# Side-chain changes in a minibinder for phosphoheptose isomerase

The starting design is a helical minibinder of 76 residues, modelled against a patch of loops and strands on phosphoheptose isomerase.

Target sequence: MLTKEEIAKEVAQSLEEKGLTIVDKDFERPWGGFYRIADSDLPKFLDIYYQGVELPEYARTMNASPKILVVEPWKRLSWQVHERRSEVWRVVRGPIAVYQSPTDEQPEDPKSYIKDEVVTLPQGTRHRLVGEDDWGVVAEIWVHTDPSNPSNEDDIRRIQDDFGR

Starting design: MLDEVRERLLRRAGDSPDARARVEKAFRKARASPEPERAQARDASRRLGLHYQRHGLSPEEAAVRDDAKELLEELR

In silico complex, binder last:
Amino acid sequence: MLTKEEIAKEVAQSLEEKGLTIVDKDFERPWGGFYRIADSDLPKFLDIYYQGVELPEYARTMNASPKILVVEPWKRLSWQVHERRSEVWRVVRGPIAVYQSPTDEQPEDPKSYIKDEVVTLPQGTRHRLVGEDDWGVVAEIWVHTDPSNPSNEDDIRRIQDDFGR
Amino acid sequence: MLDEVRERLLRRAGDSPDARARVEKAFRKARASPEPERAQARDASRRLGLHYQRHGLSPEEAAVRDDAKELLEELR
Repeated sequence: MLTKEEIAKEVAQSLEEKGLTIVDKDFERPWGGFYRIADSDLPKFLDIYYQGVELPEYARTMNASPKILVVEPWKRLSWQVHERRSEVWRVVRGPIAVYQSPTDEQPEDPKSYIKDEVVTLPQGTRHRLVGEDDWGVVAEIWVHTDPSNPSNEDDIRRIQDDFGR
Repeated sequence: MLDEVRERLLRRAGDSPDARARVEKAFRKARASPEPERAQARDASRRLGLHYQRHGLSPEEAAVRDDAKELLEELR
């Protein structure tokens, strides 16, 4: 099993080899980390990670910001919701599991997703990414609900968090 | 095989009614698939490992979680 440093390096190298510009990162998250990709690379990001995917209607505006999530085995992101974005995920390295609900009540069981499967998360959908028995890697686009007031890392309500945040 | 894995996890659940009920539920859900018993045992173990990804577990719940994770490695 790779260390956090090793998987982060492998993912960053893969992004660079694909010609994608990393503009932000944070691997101090207790569940793993992320890379943010330049918004100007969105078309290339979609061609690489969402090839052949019929995007949901809410994502066809191209008003979106690309990101790569990396989740540690058996760790969970917060049970969360966003006010200013929808999301579309595609599994780059699986399996991973996802809780989702239209309400704050987290379902009893998550659904597992494997490589190339897509998760659609319209604005207001509560969700939680969960690592399974190996490192998970997920391509993500943040589809901003208002281009003049885009979502950001602070646009989050954490309903429950394993790490006290 | 499936029953052996279930009994092993029930031993970890001990006398905890909640932990025992959760083990039984995971195996009932896994048996609903047409997969071979090895895959069913892995699915039940995966369900238990994911369910117990929280703080504040009882000793029995933690034992089930930890043994479920070990079973996933053993049943690769």

In the binder's second helix, Arg22, Lys25 and Lys29 form salt bridges with an acidic target loop carrying Glu108 and Asp109. In its third helix, Arg42 pairs with target Asp133 and Arg46 with target Glu132, while Leu50 lies against target Trp74, Ala97 and Glu132. The binder's loop residue Gln53 and its fourth-helix residues Lys69 and Leu72 also gather around that tryptophan.

All structures and effects on binding described here are predictions, not measurements, and may be mistaken.

## Trial 1: Arginine in place of Lys29

With arginine in place of Lys29, the binder ranks about level with the starting design. Either side chain offers a positive charge to target Asp109, and the salt bridge persists. Lysine stays.

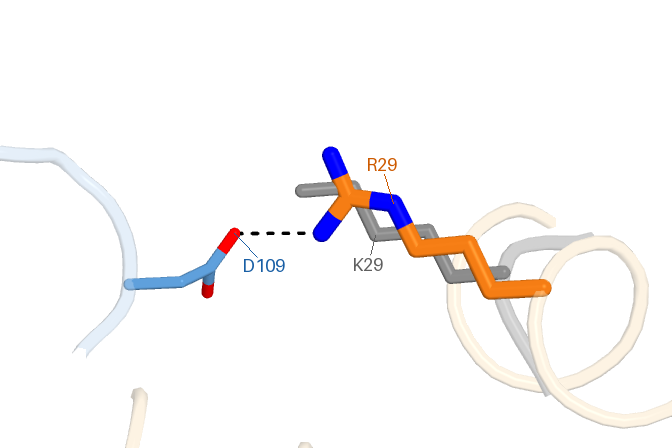
Arginine in place of Lys29 near target Asp109, with the old side chain gray, the new one orange and target residues blue. In every panel, a dashed line is a polar contact in that particular model; only those that persist from model to model count as bonds in the text.

## Trial 2: Aspartate in place of Arg22

Aspartate in place of Arg22 leaves computed binding essentially unchanged. The arginine bridges to target Glu108 and Asp109, whereas aspartate makes no lasting contact. These bridges seem dispensable, perhaps because binder Lys25 and Lys29 engage the same loop. The mutation is not kept.

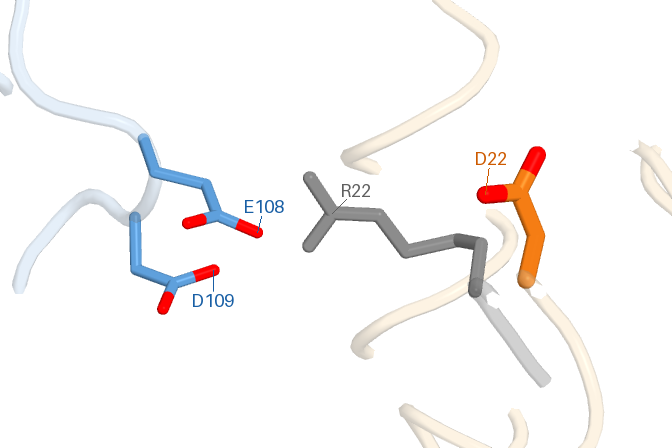
Aspartate in place of Arg22, with target Glu108 and Asp109.

## Trial 3: Histidine in place of Lys69

Histidine in place of Lys69 is expected to reduce affinity. Lysine rests against target Trp74, and its flexible hydrocarbon stem may fit the indole better than a short, rigid ring does. The variant cannot be placed reliably on the target, so this explanation is tentative. Lysine remains.

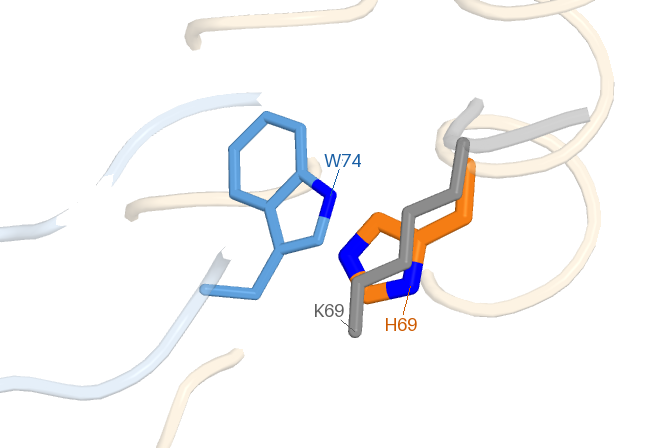
Histidine in place of Lys69, beside target Trp74.

## Trial 4: Proline in place of His55

Proline in place of His55 scores above the starting design. From this binder loop, histidine only grazes target Asp162, while proline settles against it. Proline also restricts the backbone, which may steady the loop in a useful shape. This variant becomes the best design so far.

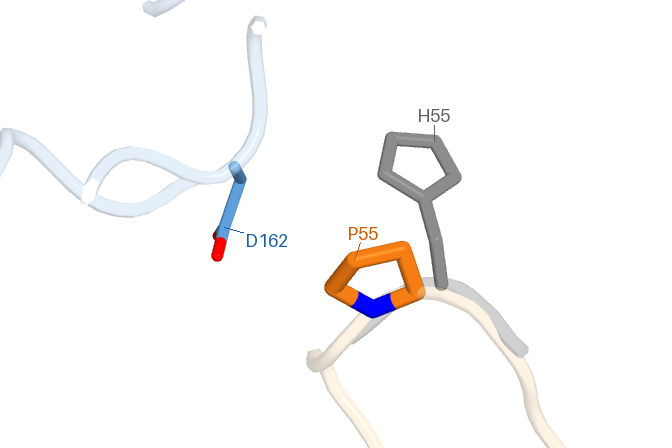
Proline in place of His55, beside target Asp162.

## Trial 5: Valine in place of Leu50

Computed binding goes up with valine in place of Leu50. In the best design so far, leucine touches target Trp74 and Glu132; valine keeps Glu132 and meets target Pro110 instead of the tryptophan. Elsewhere, binder Lys25 gains a bridge to target Asp109 and binder Arg46 nestles against Glu132, although binder Arg22 loses its packing against target Glu108. A smaller hydrophobic side chain may let the third helix seat more comfortably. Valine is carried forward with Pro55.

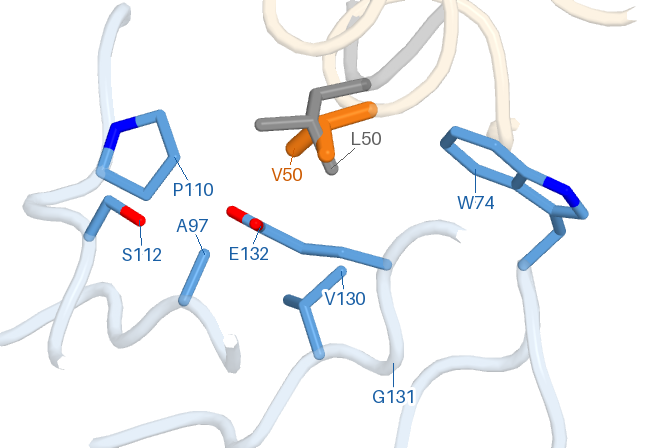
Valine in place of Leu50, among target residues including Trp74, Ala97, Pro110 and Glu132.

## Trial 6: Glutamate in place of Arg54

Glutamate in place of Arg54 ranks far worse than the best design so far. This loop arginine only brushes target Arg76, and the variant has no dependable binding geometry, so the contacts do not explain the loss. One possibility is that a negative charge is unwelcome near a largely acidic site. Arginine is retained.

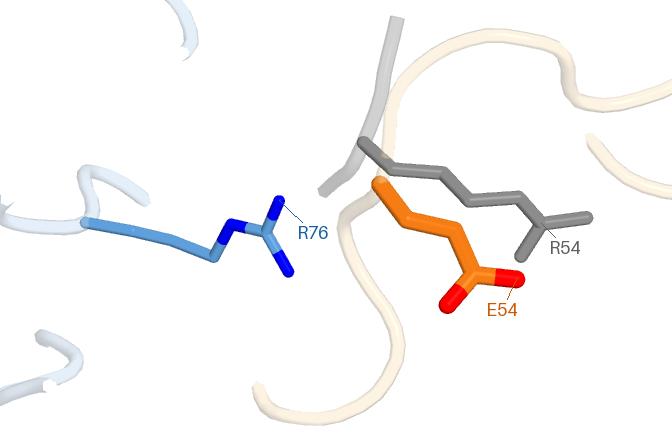
Glutamate in place of Arg54 near target Arg76, with the variant overlaid on the earlier design's pose.

## Trial 7: Phenylalanine in place of Lys69

Phenylalanine in place of Lys69 is expected to reduce affinity sharply. An aromatic ring might seem a natural partner for target Trp74, which the lysine contacts, but the variant's position on the target is uncertain. Together with the histidine result, this suggests a need for lysine's flexibility, its charge or both. The mutation is dropped.

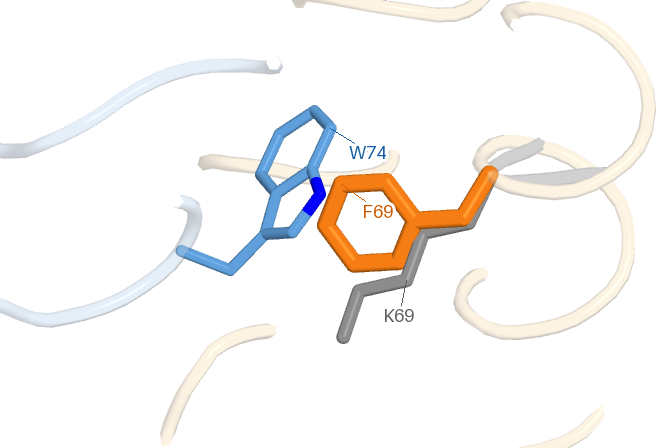
Phenylalanine in place of Lys69 near target Trp74, with the variant overlaid on the earlier design's pose.

## Trial 8: Histidine in place of Arg22

Histidine in place of Arg22 scores about the same as the best design so far. A hydrogen bond to target Glu108 replaces the salt bridges to Glu108 and Asp109, again suggesting that this position does not need a positive charge. Arginine stays.

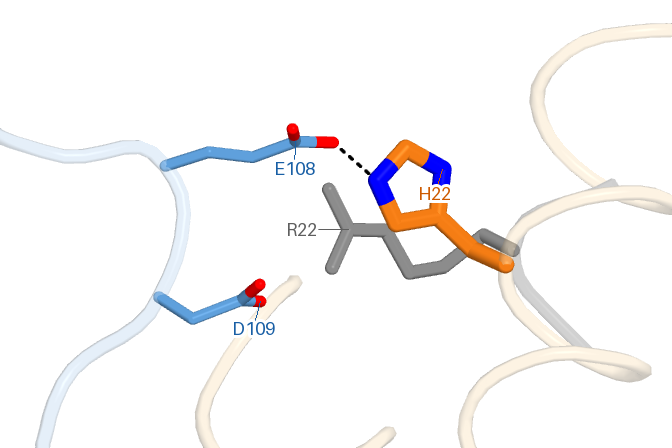
Histidine in place of Arg22, with target Glu108 and Asp109.

## Trial 9: Phenylalanine in place of Gly49

With phenylalanine in place of Gly49, computed binding goes down steeply. The glycine, in the third helix, makes only glancing contact with target Trp74. Its lack of a side chain probably leaves room for the indole, though the variant yields no trustworthy arrangement to confirm crowding. Glycine is kept.

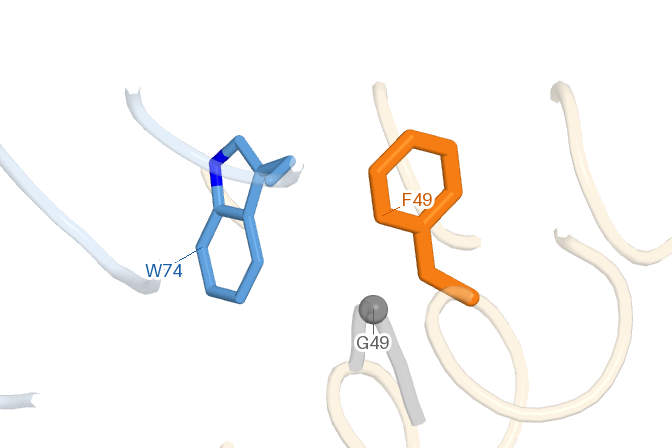
Phenylalanine in place of Gly49, beside target Trp74.

## Trial 10: Glutamine in place of Arg22

Glutamine in place of Arg22 has little effect on predicted affinity. Like histidine, the neutral amide hydrogen-bonds to target Glu108 and gives up arginine's bridges to the acidic loop. The best design so far is unchanged.

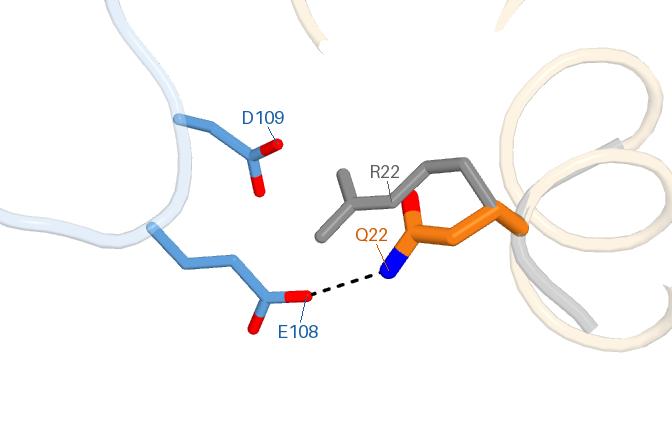
Glutamine in place of Arg22, with target Glu108 and Asp109.

## Trial 11: Lysine in place of Val50

Lysine in place of Val50 scores far below the best design so far. It preserves valine's contacts with target Pro110 and Glu132, and also touches target Ala97, hydrogen-bonds to target Ser112 and forms a salt bridge with Glu132. These additions do not account for the result. The cost of fitting a long, charged side chain into a partly hydrophobic space, away from water, may outweigh them. Valine remains.

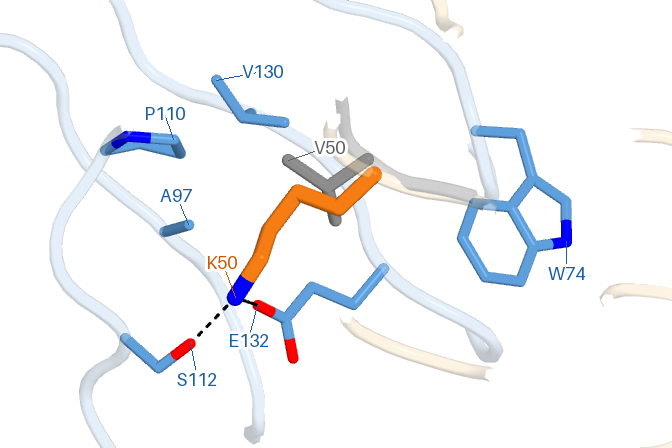
Lysine in place of Val50, among target residues including Ala97, Pro110, Ser112 and Glu132.

## Trial 12: Tyrosine in place of Arg46

The design ranks far worse with tyrosine in place of Arg46. Arginine lies along target Glu132 and pairs with its charge. A bulky, neutral ring cannot supply that salt bridge, a plausible cause of the loss, although how the variant sits is unresolved. The mutation is set aside.

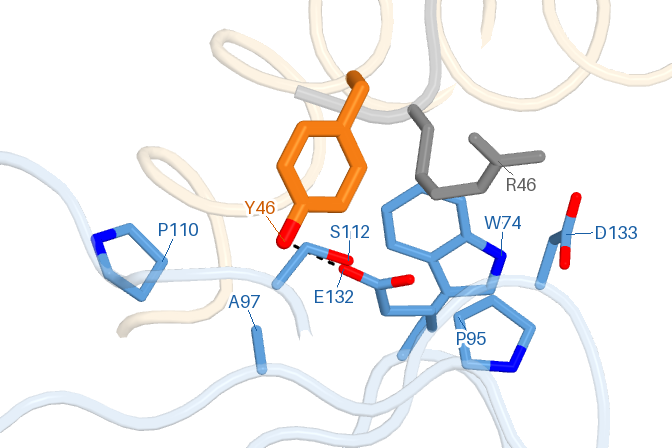
Tyrosine in place of Arg46, among target residues including Trp74, Glu132 and Asp133.

## Trial 13: Lysine in place of Arg46

Computed binding holds steady with lysine in place of Arg46. Lysine reproduces both the close contact and the salt bridge with target Glu132. Set beside tyrosine, it suggests that a long, positive side chain is what matters here. With nothing gained, arginine stays.

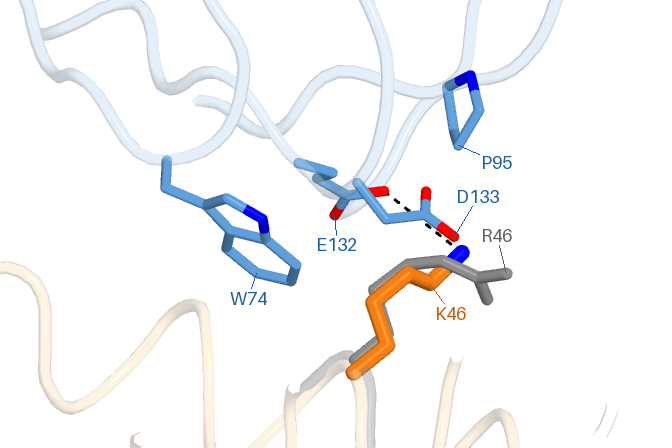
Lysine in place of Arg46, with target Trp74, Pro95, Glu132 and Asp133.

## Trial 14: Alanine in place of Gln53

Alanine in place of Gln53 is expected to enhance affinity greatly. Both residues lie against target Trp74 and Arg76, so the contact changes appear elsewhere. Binder Val50 leaves target Pro110 for Ala97 and Val130 in the target's strands, and binder Arg22 loses its bridge to target Glu108. Trimming the loop side chain to a methyl group may allow a snugger hydrophobic fit nearby. Alanine joins Val50 and Pro55 in the best design so far.

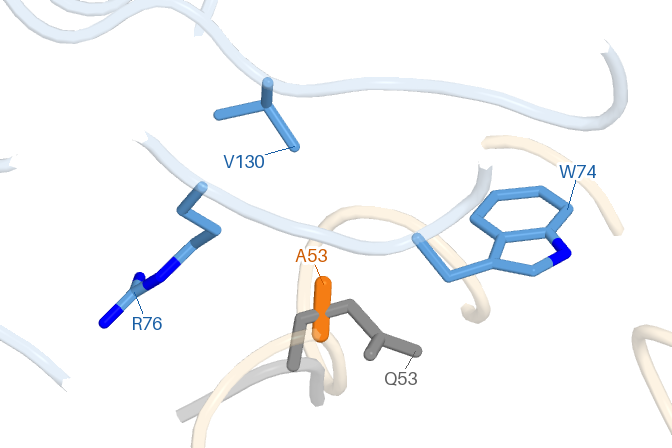
Alanine in place of Gln53, with target Trp74, Arg76 and Val130.

## Trial 15: Tyrosine in place of Leu72

Tyrosine in place of Leu72 scores far below the best design so far. Like leucine, it contacts target Trp74, and it also reaches target Asp133, while binder Ala53 gains a backbone hydrogen bond to target Arg76. No lost contact explains the drop, but the ring may be too large for this part of the interface. Leucine is retained.

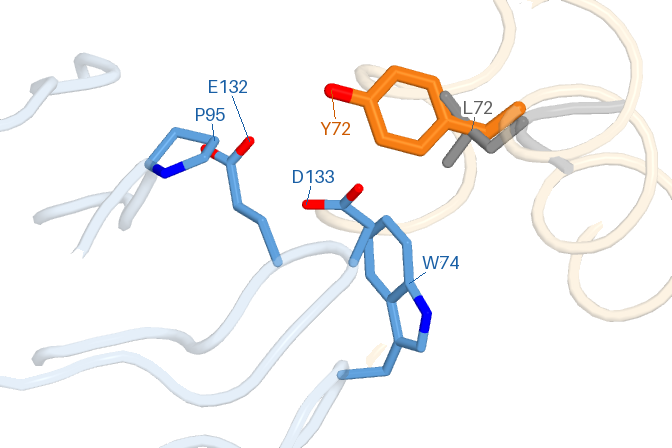
Tyrosine in place of Leu72, with target Trp74, Pro95, Glu132 and Asp133.

## Trial 16: Phenylalanine in place of Leu72

With phenylalanine in place of Leu72, computed binding goes down by a wide margin. The side chain trades target Trp74 for Asp133, and binder Val50 loses touch with target Ala97. A restored bridge from binder Arg22 to target Glu108 and a backbone hydrogen bond from binder Ala53 to target Arg76 do not compensate. Since both aromatic residues fare poorly, ring bulk or shape is a likelier cause than tyrosine's hydroxyl. Leucine again stays.

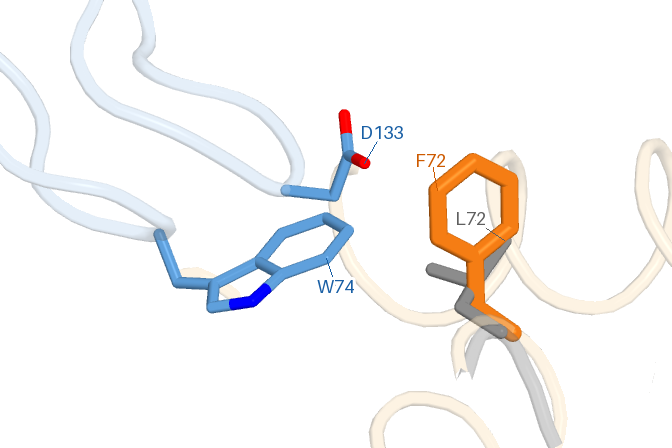
Phenylalanine in place of Leu72, with target Trp74 and Asp133.

## Trial 17: Asparagine in place of Pro55

Asparagine in place of Pro55 ranks worse than the best design so far. Where proline rests against target Asp162, asparagine hydrogen-bonds to that residue's backbone. Binder Ala53 likewise exchanges its packing against target Arg76 for a backbone hydrogen bond. Proline now outranks both residues compared with it, consistent with a benefit from its compact, rigid ring, and it is kept.

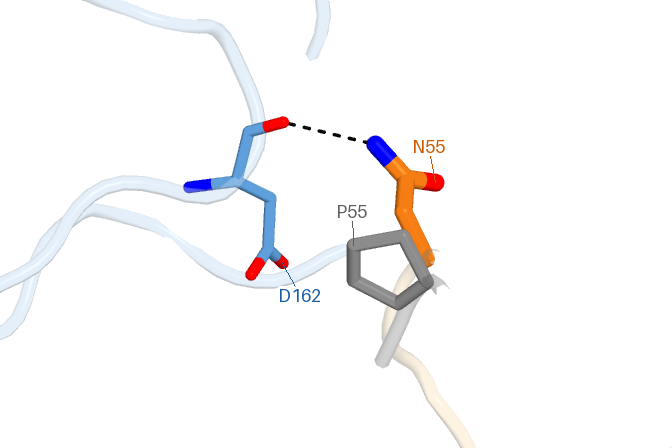
Asparagine in place of Pro55, beside target Asp162.

## Trial 18: Lysine in place of Arg54

Lysine in place of Arg54 leaves predicted affinity about where it was. Both residues merely skim target Arg76 and Asp162. Binder Arg22 regains its bridge to target Glu108 and binder Ala53 adds a backbone hydrogen bond to Arg76, without evident benefit. The contrast with glutamate suggests that charge matters more here than any particular contact. Arginine remains.

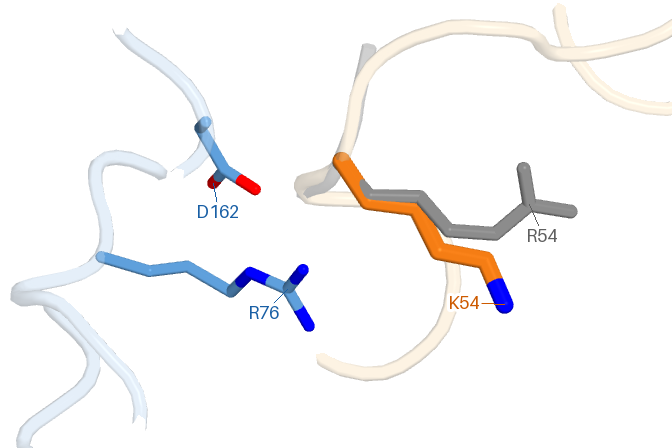
Lysine in place of Arg54, with target Arg76 and Asp162.

## The final design and what the target favors

The best design overall has valine in place of Leu50, alanine in place of Gln53 and proline in place of His55. It ranks far better than the starting design, and its interface is predicted with confidence.

Final design: MLDEVRERLLRRAGDSPDARARVEKAFRKARASPEPERAQARDASRRLGVHYARPGLSPEEAAVRDDAKELLEELR

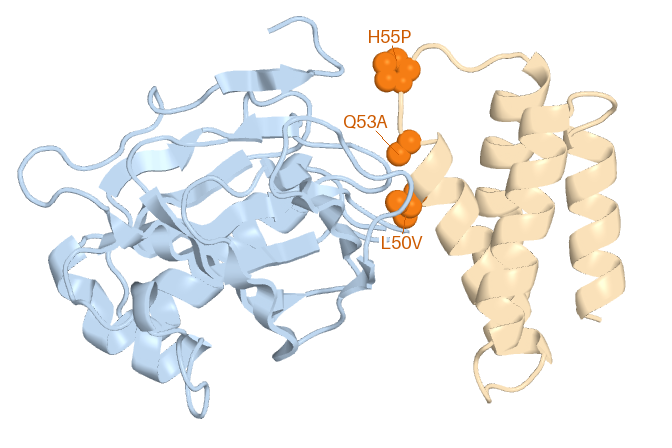
The final complex, with the target pale blue, the binder pale orange and the side chains that differ from the start shown as orange spheres.

The predictions favor compact binder side chains around target Trp74 and the neighboring strands and loops. Val50 fits against target Ala97 and Val130, Ala53 against target Trp74 and Arg76, and Pro55 against target Asp162. Binder Lys69 and Leu72 flank the tryptophan with nonaromatic side chains, and Gly49 appears to leave it room.

They also favor positive charge toward this acidic surface, with arginine or lysine serving at binder positions 46 and 54. Binder Lys25, Lys29 and Arg42 supply further salt bridges whose individual worth is untested, while position 22 tolerates every replacement tried.

The changes predicted to be harmful are the aromatic substitutions at binder positions 46, 49, 69 and 72, lysine at 50, glutamate at 54 and asparagine at 55. On this surface, a close fit of small side chains is expected to do more for affinity than extra contacts made by larger ones.